# Redesigning a minibinder against a DUF3310 domain-containing protein

The target was a DUF3310 domain-containing protein from Bifidobacterium pseudocatenulatum.

Target sequence: MSKDNVNHPSHYEAGPFECIELTRLYPFAGGNAIKYVFRHRAKNGVEDLEKALWYLDHATVDELRPMPCASNSKACHLLRVLERADWQVMAPFWKGMWELAQGYDSGLTRAHRAVDRRVRLLENPLTDDELRLLDGWSAKPEAAWRLRAGGFEY

Starting binder: GPTSEQILKSATEMVENIKNGKKYSDQAIELHIDGLEIAIETTKDKDIKEKSKANLKFLKQQV

Here is the predicted structure of the unmutated complex.
Amino acid sequence: MSKDNVNHPSHYEAGPFECIELTRLYPFAGGNAIKYVFRHRAKNGVEDLEKALWYLDHATVDELRPMPCASNSKACHLLRVLERADWQVMAPFWKGMWELAQGYDSGLTRAHRAVDRRVRLLENPLTDDELRLLDGWSAKPEAAWRLRAGGFEY
Amino acid sequence: GPTSEQILKSATEMVENIKNGKKYSDQAIELHIDGLEIAIETTKDKDIKEKSKANLKFLKQQV
Repeated sequence: MSKDNVNHPSHYEAGPFECIELTRLYPFAGGNAIKYVFRHRAKNGVEDLEKALWYLDHATVDELRPMPCASNSKACHLLRVLERADWQVMAPFWKGMWELAQGYDSGLTRAHRAVDRRVRLLENPLTDDELRLLDGWSAKPEAAWRLRAGGFEY
Repeated sequence: GPTSEQILKSATEMVENIKNGKKYSDQAIELHIDGLEIAIETTKDKDIKEKSKANLKFLKQQV
């Protein structure tokens, strides 16, 4: 009867859709980068993000885009869903991947930087004083908890 | 997300606190750098843009 005290509904952990719905639209490297970011909070945290970075560092830009080209519009839709949900506190990553799918190579820089920042924040969380400085960036109580969990609302 | 005005306000406070000897983590400074870059790209207010550019230059020297 104490489930209410630790109630994190499974749909939050499973995401707005199954990870495979997005990753199946990508070559191996892009799919893996997405998978590791998609699940890192529910699984291995920093270890998963470091695996995602490896794929971002070693893949060509084309390997980080949907394939075949006809899959692009579905992938872009799903990426927007993840960005709007701030899935795994990684909205900037999903935005970067969306930019890549739109043909903007600068999206890789945004995606990579988002993962780097997330690793650093998980290893060295912001202090309470630093979080207070960001209070004006979001008035929503749920956004404040995201900042305290090592991220920020973009 | 935050408005360019909200980003400028917090970044200005951070810059002033650093000038008075306060230390912030690289992560906190980098978040403000990212915010300022977005504010500069999106704002239509010339005053906000100019102040954001000055804060950006200062904060980039701190990391």

Every structure and binding effect described here was computed, and none was measured.

## Step 1: S25→V + H32→E

The pair S25→V + H32→E was predicted to impair binding. In the binder's loop, valine kept the backbone hydrogen bond to target E130 but lost serine's side-chain bond. On helix 2, H32 had rested against target L133, L134 and W137, whereas glutamate reached only L134. A negative charge may suit this hydrophobic patch poorly, though neither replacement was isolated. The starting binder remained the baseline.

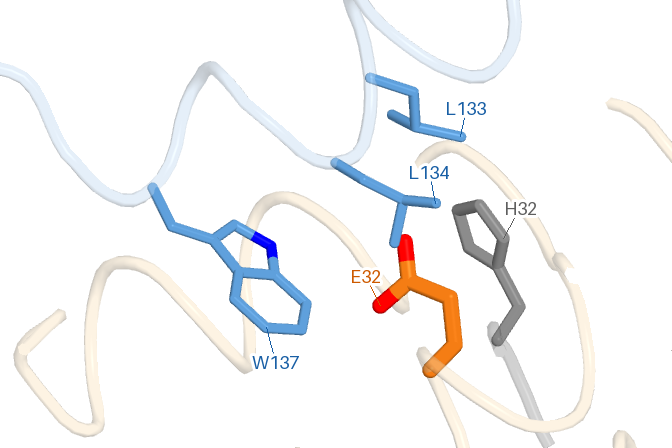
H32→E beside target L133, L134 and W137, with the old side chain gray, the new one orange and target residues blue. Here and below, any dashes link polar atoms that lie close in one sampled model; the description keeps to bonds found in a majority of the models.

## Step 2: L31→F

With L31→F, the design was more likely to bind, by the model. On helix 2, leucine had touched target R117, L126 and F152; phenylalanine met L121, L134 and W137 instead. Reaching these hydrophobic side chains plausibly accounted for the gain. F31 entered the baseline.

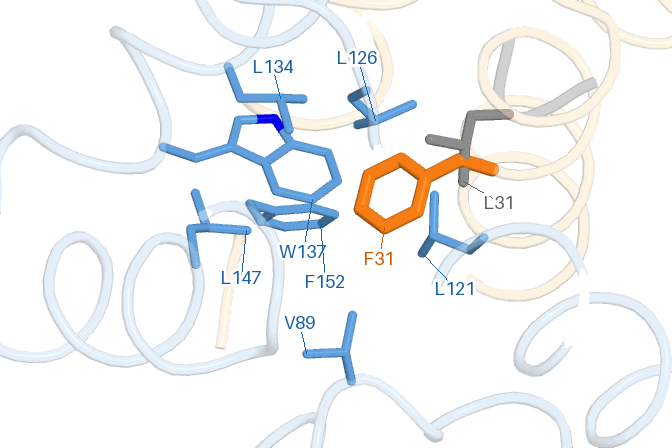
L31→F among target L121, L126, L134, W137 and F152.

## Step 3: G1→M

The predicted effect of G1→M was neutral. The binder's terminal glycine had only grazed target A85, while methionine lay against target W87, as did neighbouring binder P2. Extra contact at a presumably mobile chain end seemed to be worth little, and the baseline kept glycine.

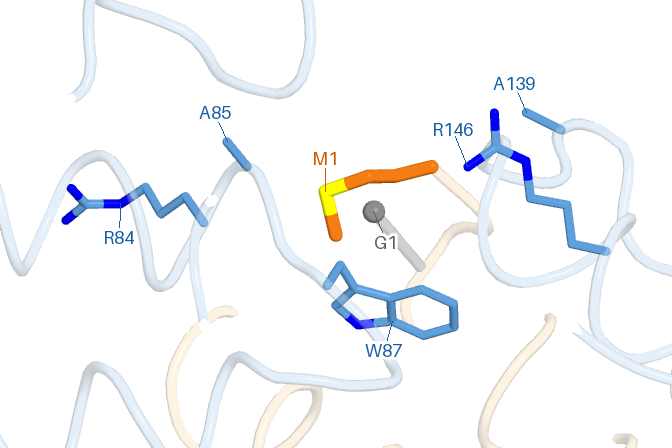
G1→M near target R84, A85 and W87.

## Step 4: Q27→P

Q27→P was predicted to impair binding severely. Near the start of helix 2, glutamine had contacted target L121 and N124 and hydrogen-bonded to the N124 backbone. Proline touched target R120 and L121 but could not donate that bond, and the salt bridge from binder E37 to target R110 also disappeared. These losses may have mattered in this particular sequence. The baseline stood.

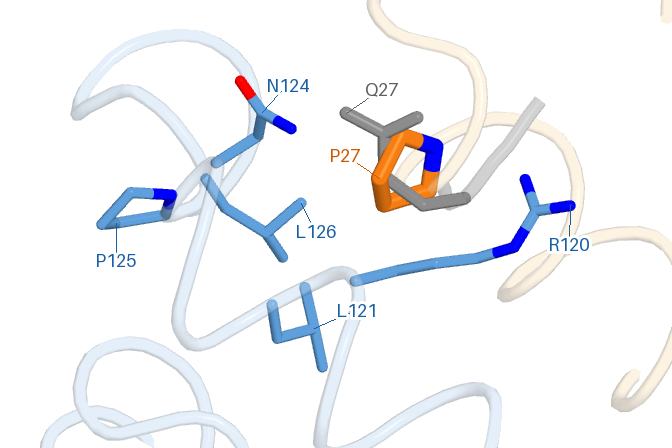
Q27→P beside target R120, L121 and N124.

## Step 5: H32→D + E41→D

Together, H32→D + E41→D had a strongly negative predicted effect. Binder position 32 gave up target L133 and scarcely reached L134. Farther along helix 2, D41 preserved the salt bridge to target K95 but lost glutamate's packing there. An acid beside the target's leucines was again a suspect, although either replacement could have contributed. Neither was kept.

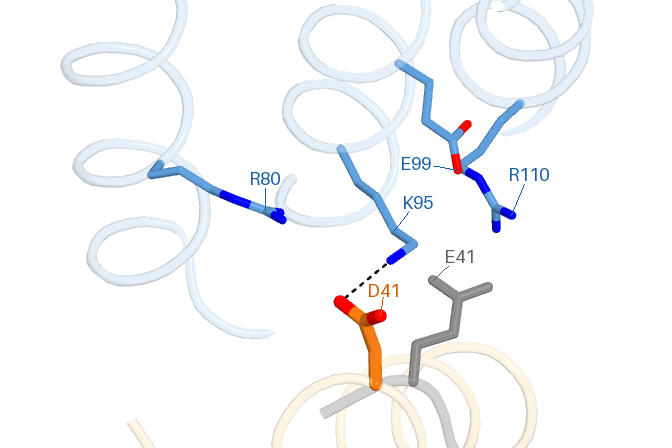
E41→D near target K95, E99 and R110.

## Step 6: Q6→I

Q6→I left the design less likely to bind, by the model. On helix 1, glutamine had hydrogen-bonded to the backbone of target G136 and, through its own backbone, to target W137. Isoleucine touched both residues without either bond, suggesting that nonpolar contact was a poor substitute here. The baseline retained Q6.

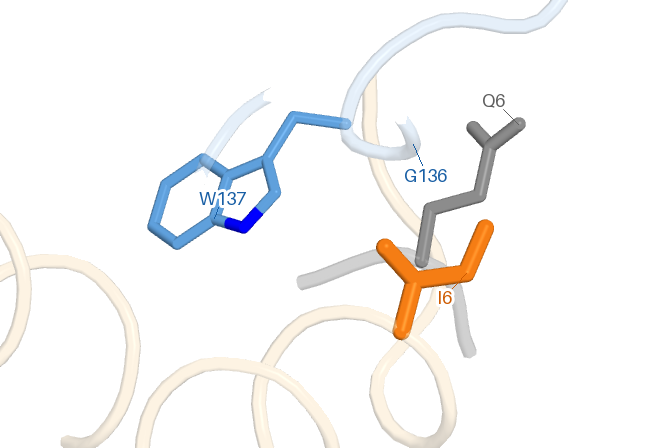
Q6→I next to target G136 and W137.

## Step 7: E13→V + E41→Q

For E13→V + E41→Q, the predicted effect was negative. Valine on helix 1 leaned on target L133, as glutamate had. At binder position 41, packing and a salt bridge with target K95 gave way to a hydrogen bond, and binder E37 lost its bridge to target R113. Weaker charge pairing was a plausible cause, but the valine's share was unknown. Both replacements were dropped.

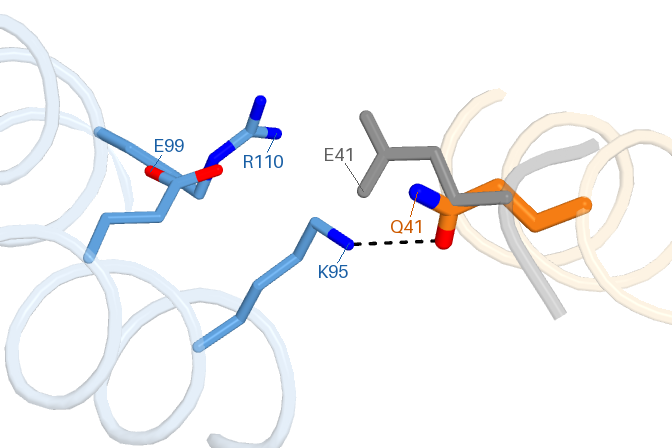
E41→Q with target K95, E99 and R110.

## Step 8: G1→M + Q27→P + F31→I

The combination G1→M + Q27→P + F31→I was predicted to improve binding. Binder M1 found no lasting partner. P27 gave up the hydrogen bond to target N124 but lay against R117, R120 and L121. I31 kept phenylalanine's contacts with target L134 and W137, and exchanged L121 for R117, L126 and Y154.

Alone, the methionine had been neutral and the proline very unfavourable. Positions 27 and 31 sit about one helical turn apart, so proline may have fitted better beside isoleucine than beside a bulky ring. All three replacements passed into the baseline.

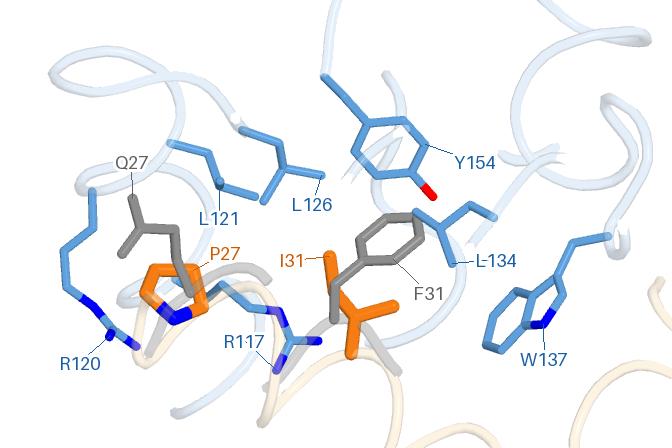
F31→I and Q27→P among target R117, R120, L121, L126, L134, W137 and Y154.

## Step 9: I31→Y

By the model, I31→Y made the design far less likely to bind. Tyrosine still met target R117, L134 and W137, but traded L126 and Y154 for P92. Its ring and polar hydroxyl may have been hard to accommodate in this largely hydrophobic site, at least with binder P27 present. I31 stayed.

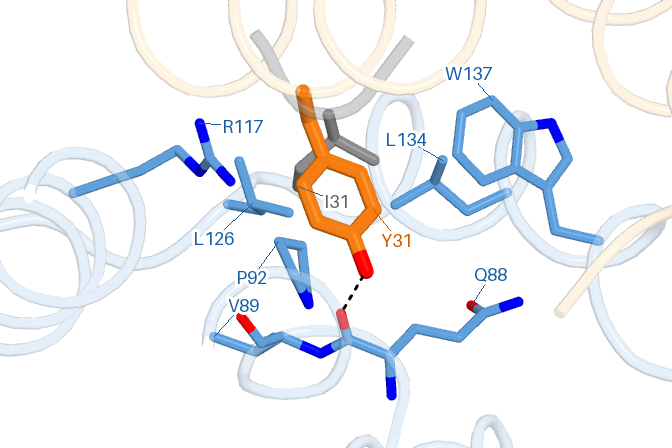
I31→Y amid target P92, R117, L126, L134 and W137.

## Step 10: I31→L

I31→L left predicted binding about the same. Of isoleucine's target partners, leucine retained only R117, while binder M1 and P2 gained target W87 and binder D34 gained target P92. The contacts did not clearly explain this tolerance, though the two side chains match in size and hydrophobic character. The baseline was unchanged.

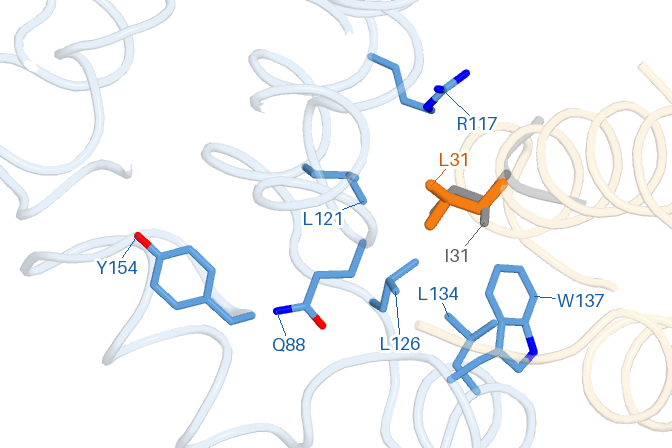
I31→L with target R117, L126, L134, W137 and Y154.

## Step 11: M14→F + S25→T + E37→N

The predicted effect of M14→F + S25→T + E37→N was negative. F14 on helix 1 touched target L133 as methionine had, and T25 kept serine's hydrogen bonds to target E130 while adding packing. E37 had only brushed target R110 and R113, and asparagine had no stable partner. Elsewhere, binder K22, P27 and H32 lost packing against target D129, R117 and L133, respectively. No single cause stood out, and the set was discarded.

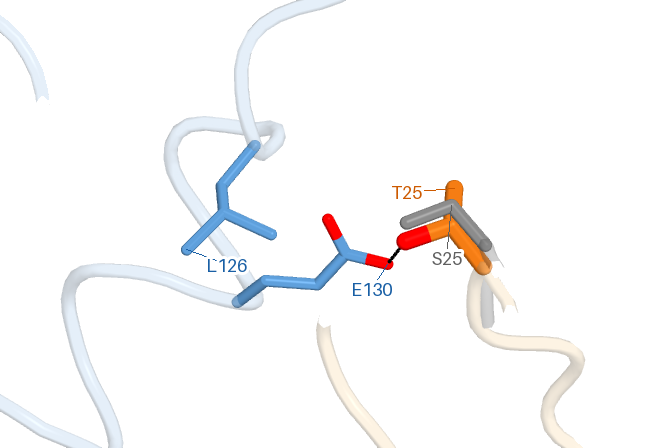
S25→T beside target L126 and E130.

## Step 12: M1→S + I31→V

M1→S + I31→V was predicted to impair binding. Serine gave the previously free binder terminus a hydrogen bond to the backbone of target R84. Valine held on to target L134 and W137 but lost R117, L126 and Y154. Being one carbon smaller than isoleucine, it may have underfilled the site, although it was not tried alone. The baseline kept M1 and I31.

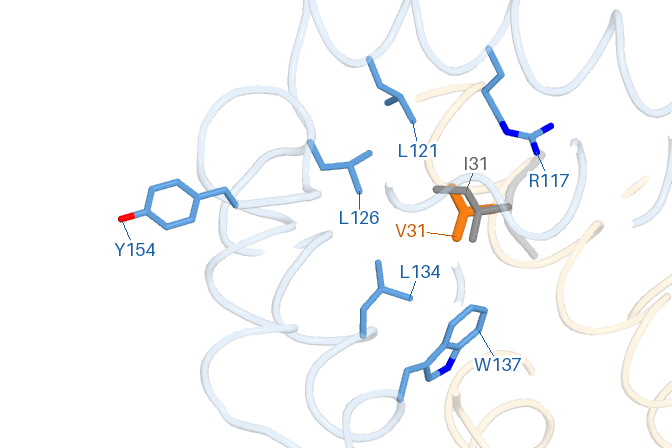
I31→V among target R117, L126, L134, W137 and Y154.

## Step 13: T12→S + I38→V

T12→S + I38→V was predicted to improve binding. Neither threonine nor serine at position 12, on helix 1, made persistent contact with the target. On helix 2, valine rested against target K95 just as isoleucine had. Binder D34 gained target P92, while binder H32 lost target L133. These small shifts left the gain unexplained, and both replacements joined the baseline.

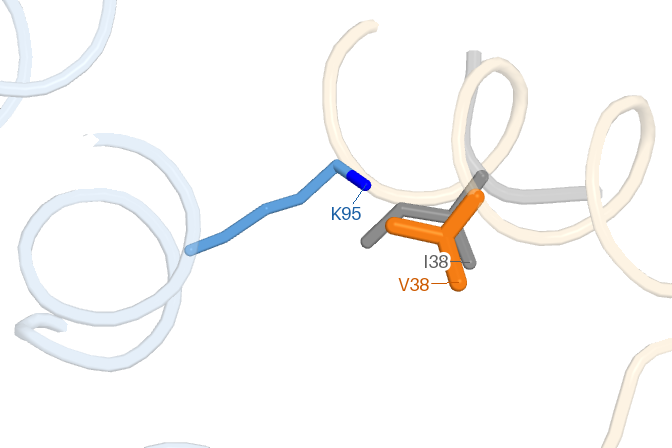
I38→V next to target K95.

## Step 14: S25→A

After S25→A, the design was about as likely to bind as before, by the model. Alanine lost the side-chain hydrogen bond to target E130 but preserved the backbone one. The hydroxyl thus appeared dispensable, which pointed toward H32→E as the problem in step 1 without clearing the bulkier valine. S25 remained in the baseline.

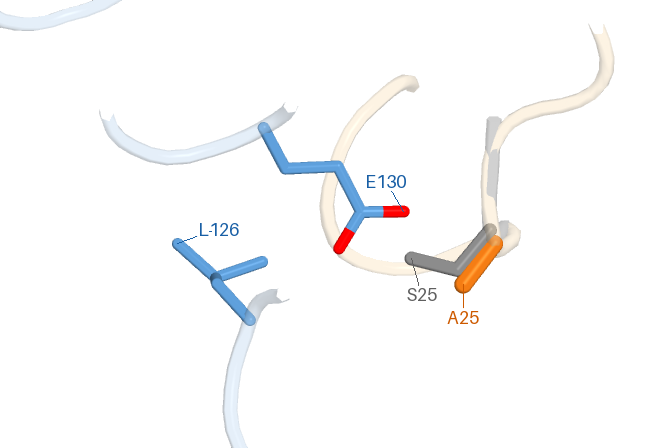
S25→A near target L126 and E130.

## Step 15: M1→W + D34→P

A large negative predicted effect followed M1→W + D34→P. Methionine had by now settled against target R84; tryptophan met W87, A91 and P92 instead. Binder P34 touched target P92 and R117, but aspartate's salt bridges to R113 and R117 were gone. Proline in mid-helix also removes a backbone hydrogen bond, making it the likelier culprit, though not an isolated one. Neither replacement was carried forward.

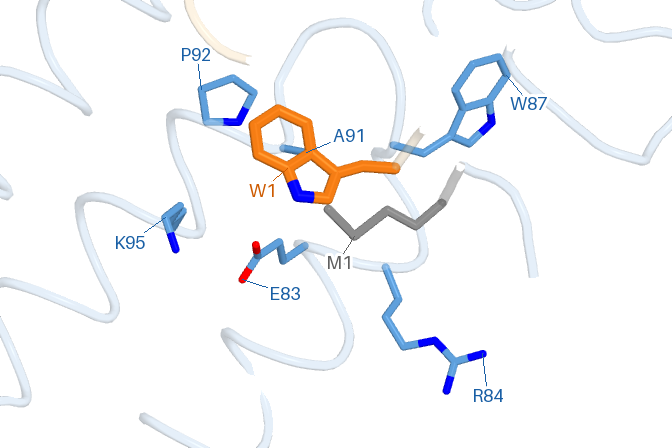
M1→W near target R84, W87, A91 and P92.

## Step 16: P2→A + D26→W + E30→D

P2→A + D26→W + E30→D made essentially no difference to predicted binding. A2 kept proline's contact with target W137 and added a hydrogen bond between their backbones. On helix 2, D26 had hardly reached target R120, whereas tryptophan spread over D116, R117 and R120. The shorter acid at position 30 bridged target R113 and R117 rather than R117 and R120. The added contacts brought no net benefit, so the baseline stood.

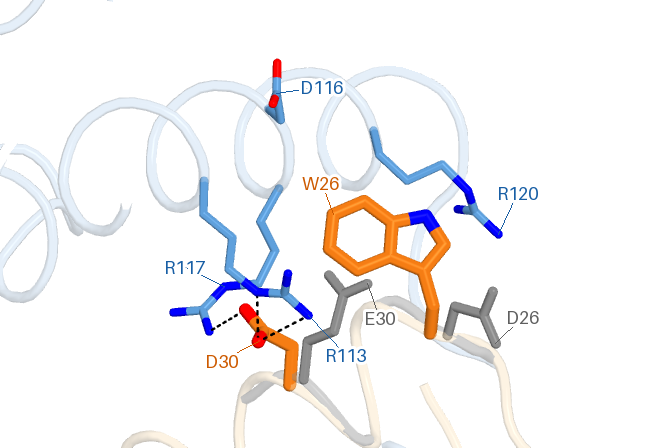
E30→D and D26→W with target R113, D116, R117 and R120.

## Step 17: I31→W

I31→W was predicted to impair binding greatly. Tryptophan retained target L126, L134 and W137, lost R117, and added Q88 and L121. As with tyrosine, the large ring may have fitted poorly in a binder carrying P27, despite its extensive contacts. Isoleucine was retained.

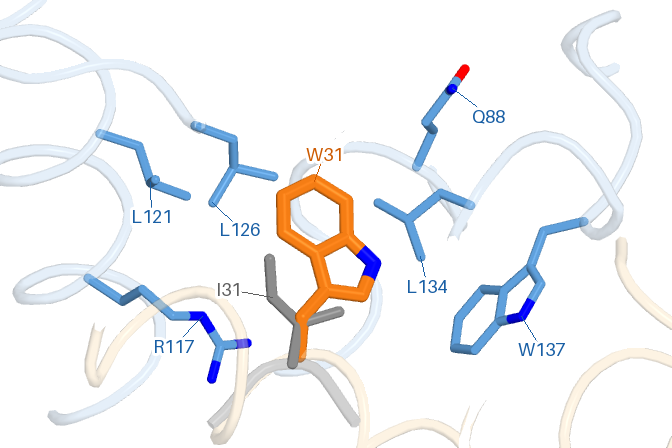
I31→W among target Q88, R117, L121, L126, L134 and W137.

## Step 18: S10→L

S10→L had no appreciable predicted effect. On helix 1, serine had touched target W137 and hydrogen-bonded to it and to the L133 backbone. Leucine offered nonpolar contact with target L133, L134 and W137 instead, while binder Q6 lost its bond to target G136. The added packing may have offset the lost bonds. The baseline kept S10.

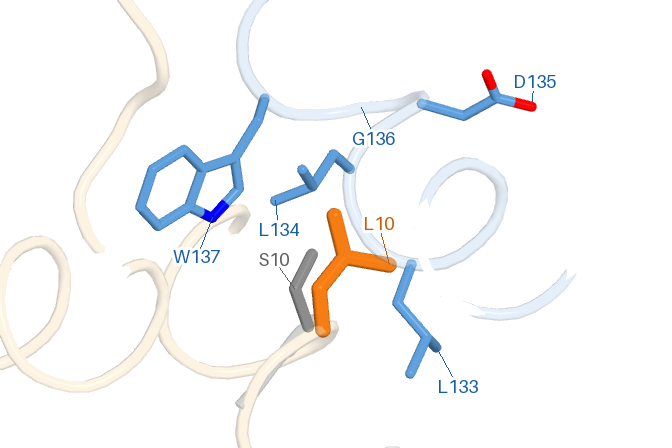
S10→L beside target L133, L134, G136 and W137.

## The resulting design

The best design was the baseline from step 13, carrying G1→M + T12→S + Q27→P + L31→I + I38→V. By the model, it was far more likely to bind than the starting binder, and its interface was predicted with confidence.

Final sequence: MPTSEQILKSASEMVENIKNGKKYSDPAIEIHIDGLEVAIETTKDKDIKEKSKANLKFLKQQV

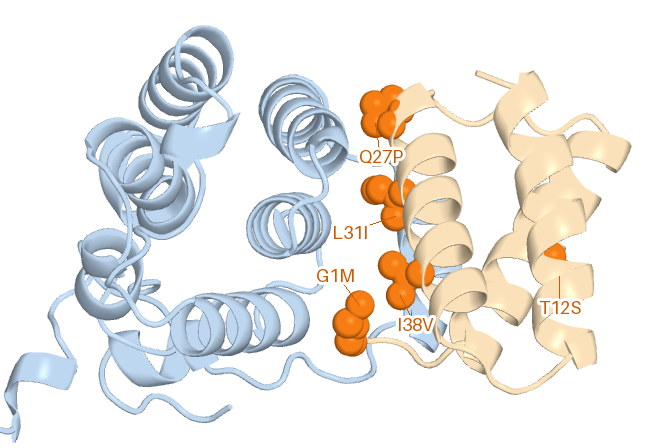
The whole final complex, with the target pale blue, the binder pale orange and side chains that differ from the start as orange spheres.

## What this target wants from a binder

The predictions favored a medium-sized aliphatic side chain at binder position 31, facing target R117, L126, L134 and W137. Isoleucine and leucine did about equally well alongside P27. Phenylalanine helped alongside Q27, but paired badly with P27, so these positions were best judged together.

Around this core, the favored design placed acids at binder positions 30, 34, 37 and 41, opposite target R110, R113, R117, R120 and K95, with V38 also against K95. Binder Q6 bonded to the target G136 backbone, H32 lay against target L134, and the backbone at position 25 held target E130. Support for the acids and H32 came only from contacts and combined replacements. Binder positions 1, 10 and 25 each tolerated a different side chain.

The predictions argued against tyrosine or tryptophan at position 31 and isoleucine at 6. Less certainly, because other replacements accompanied them, they also disfavored valine at 31, an acid at 32, proline at 34, and removing the negative charge at 37 or 41.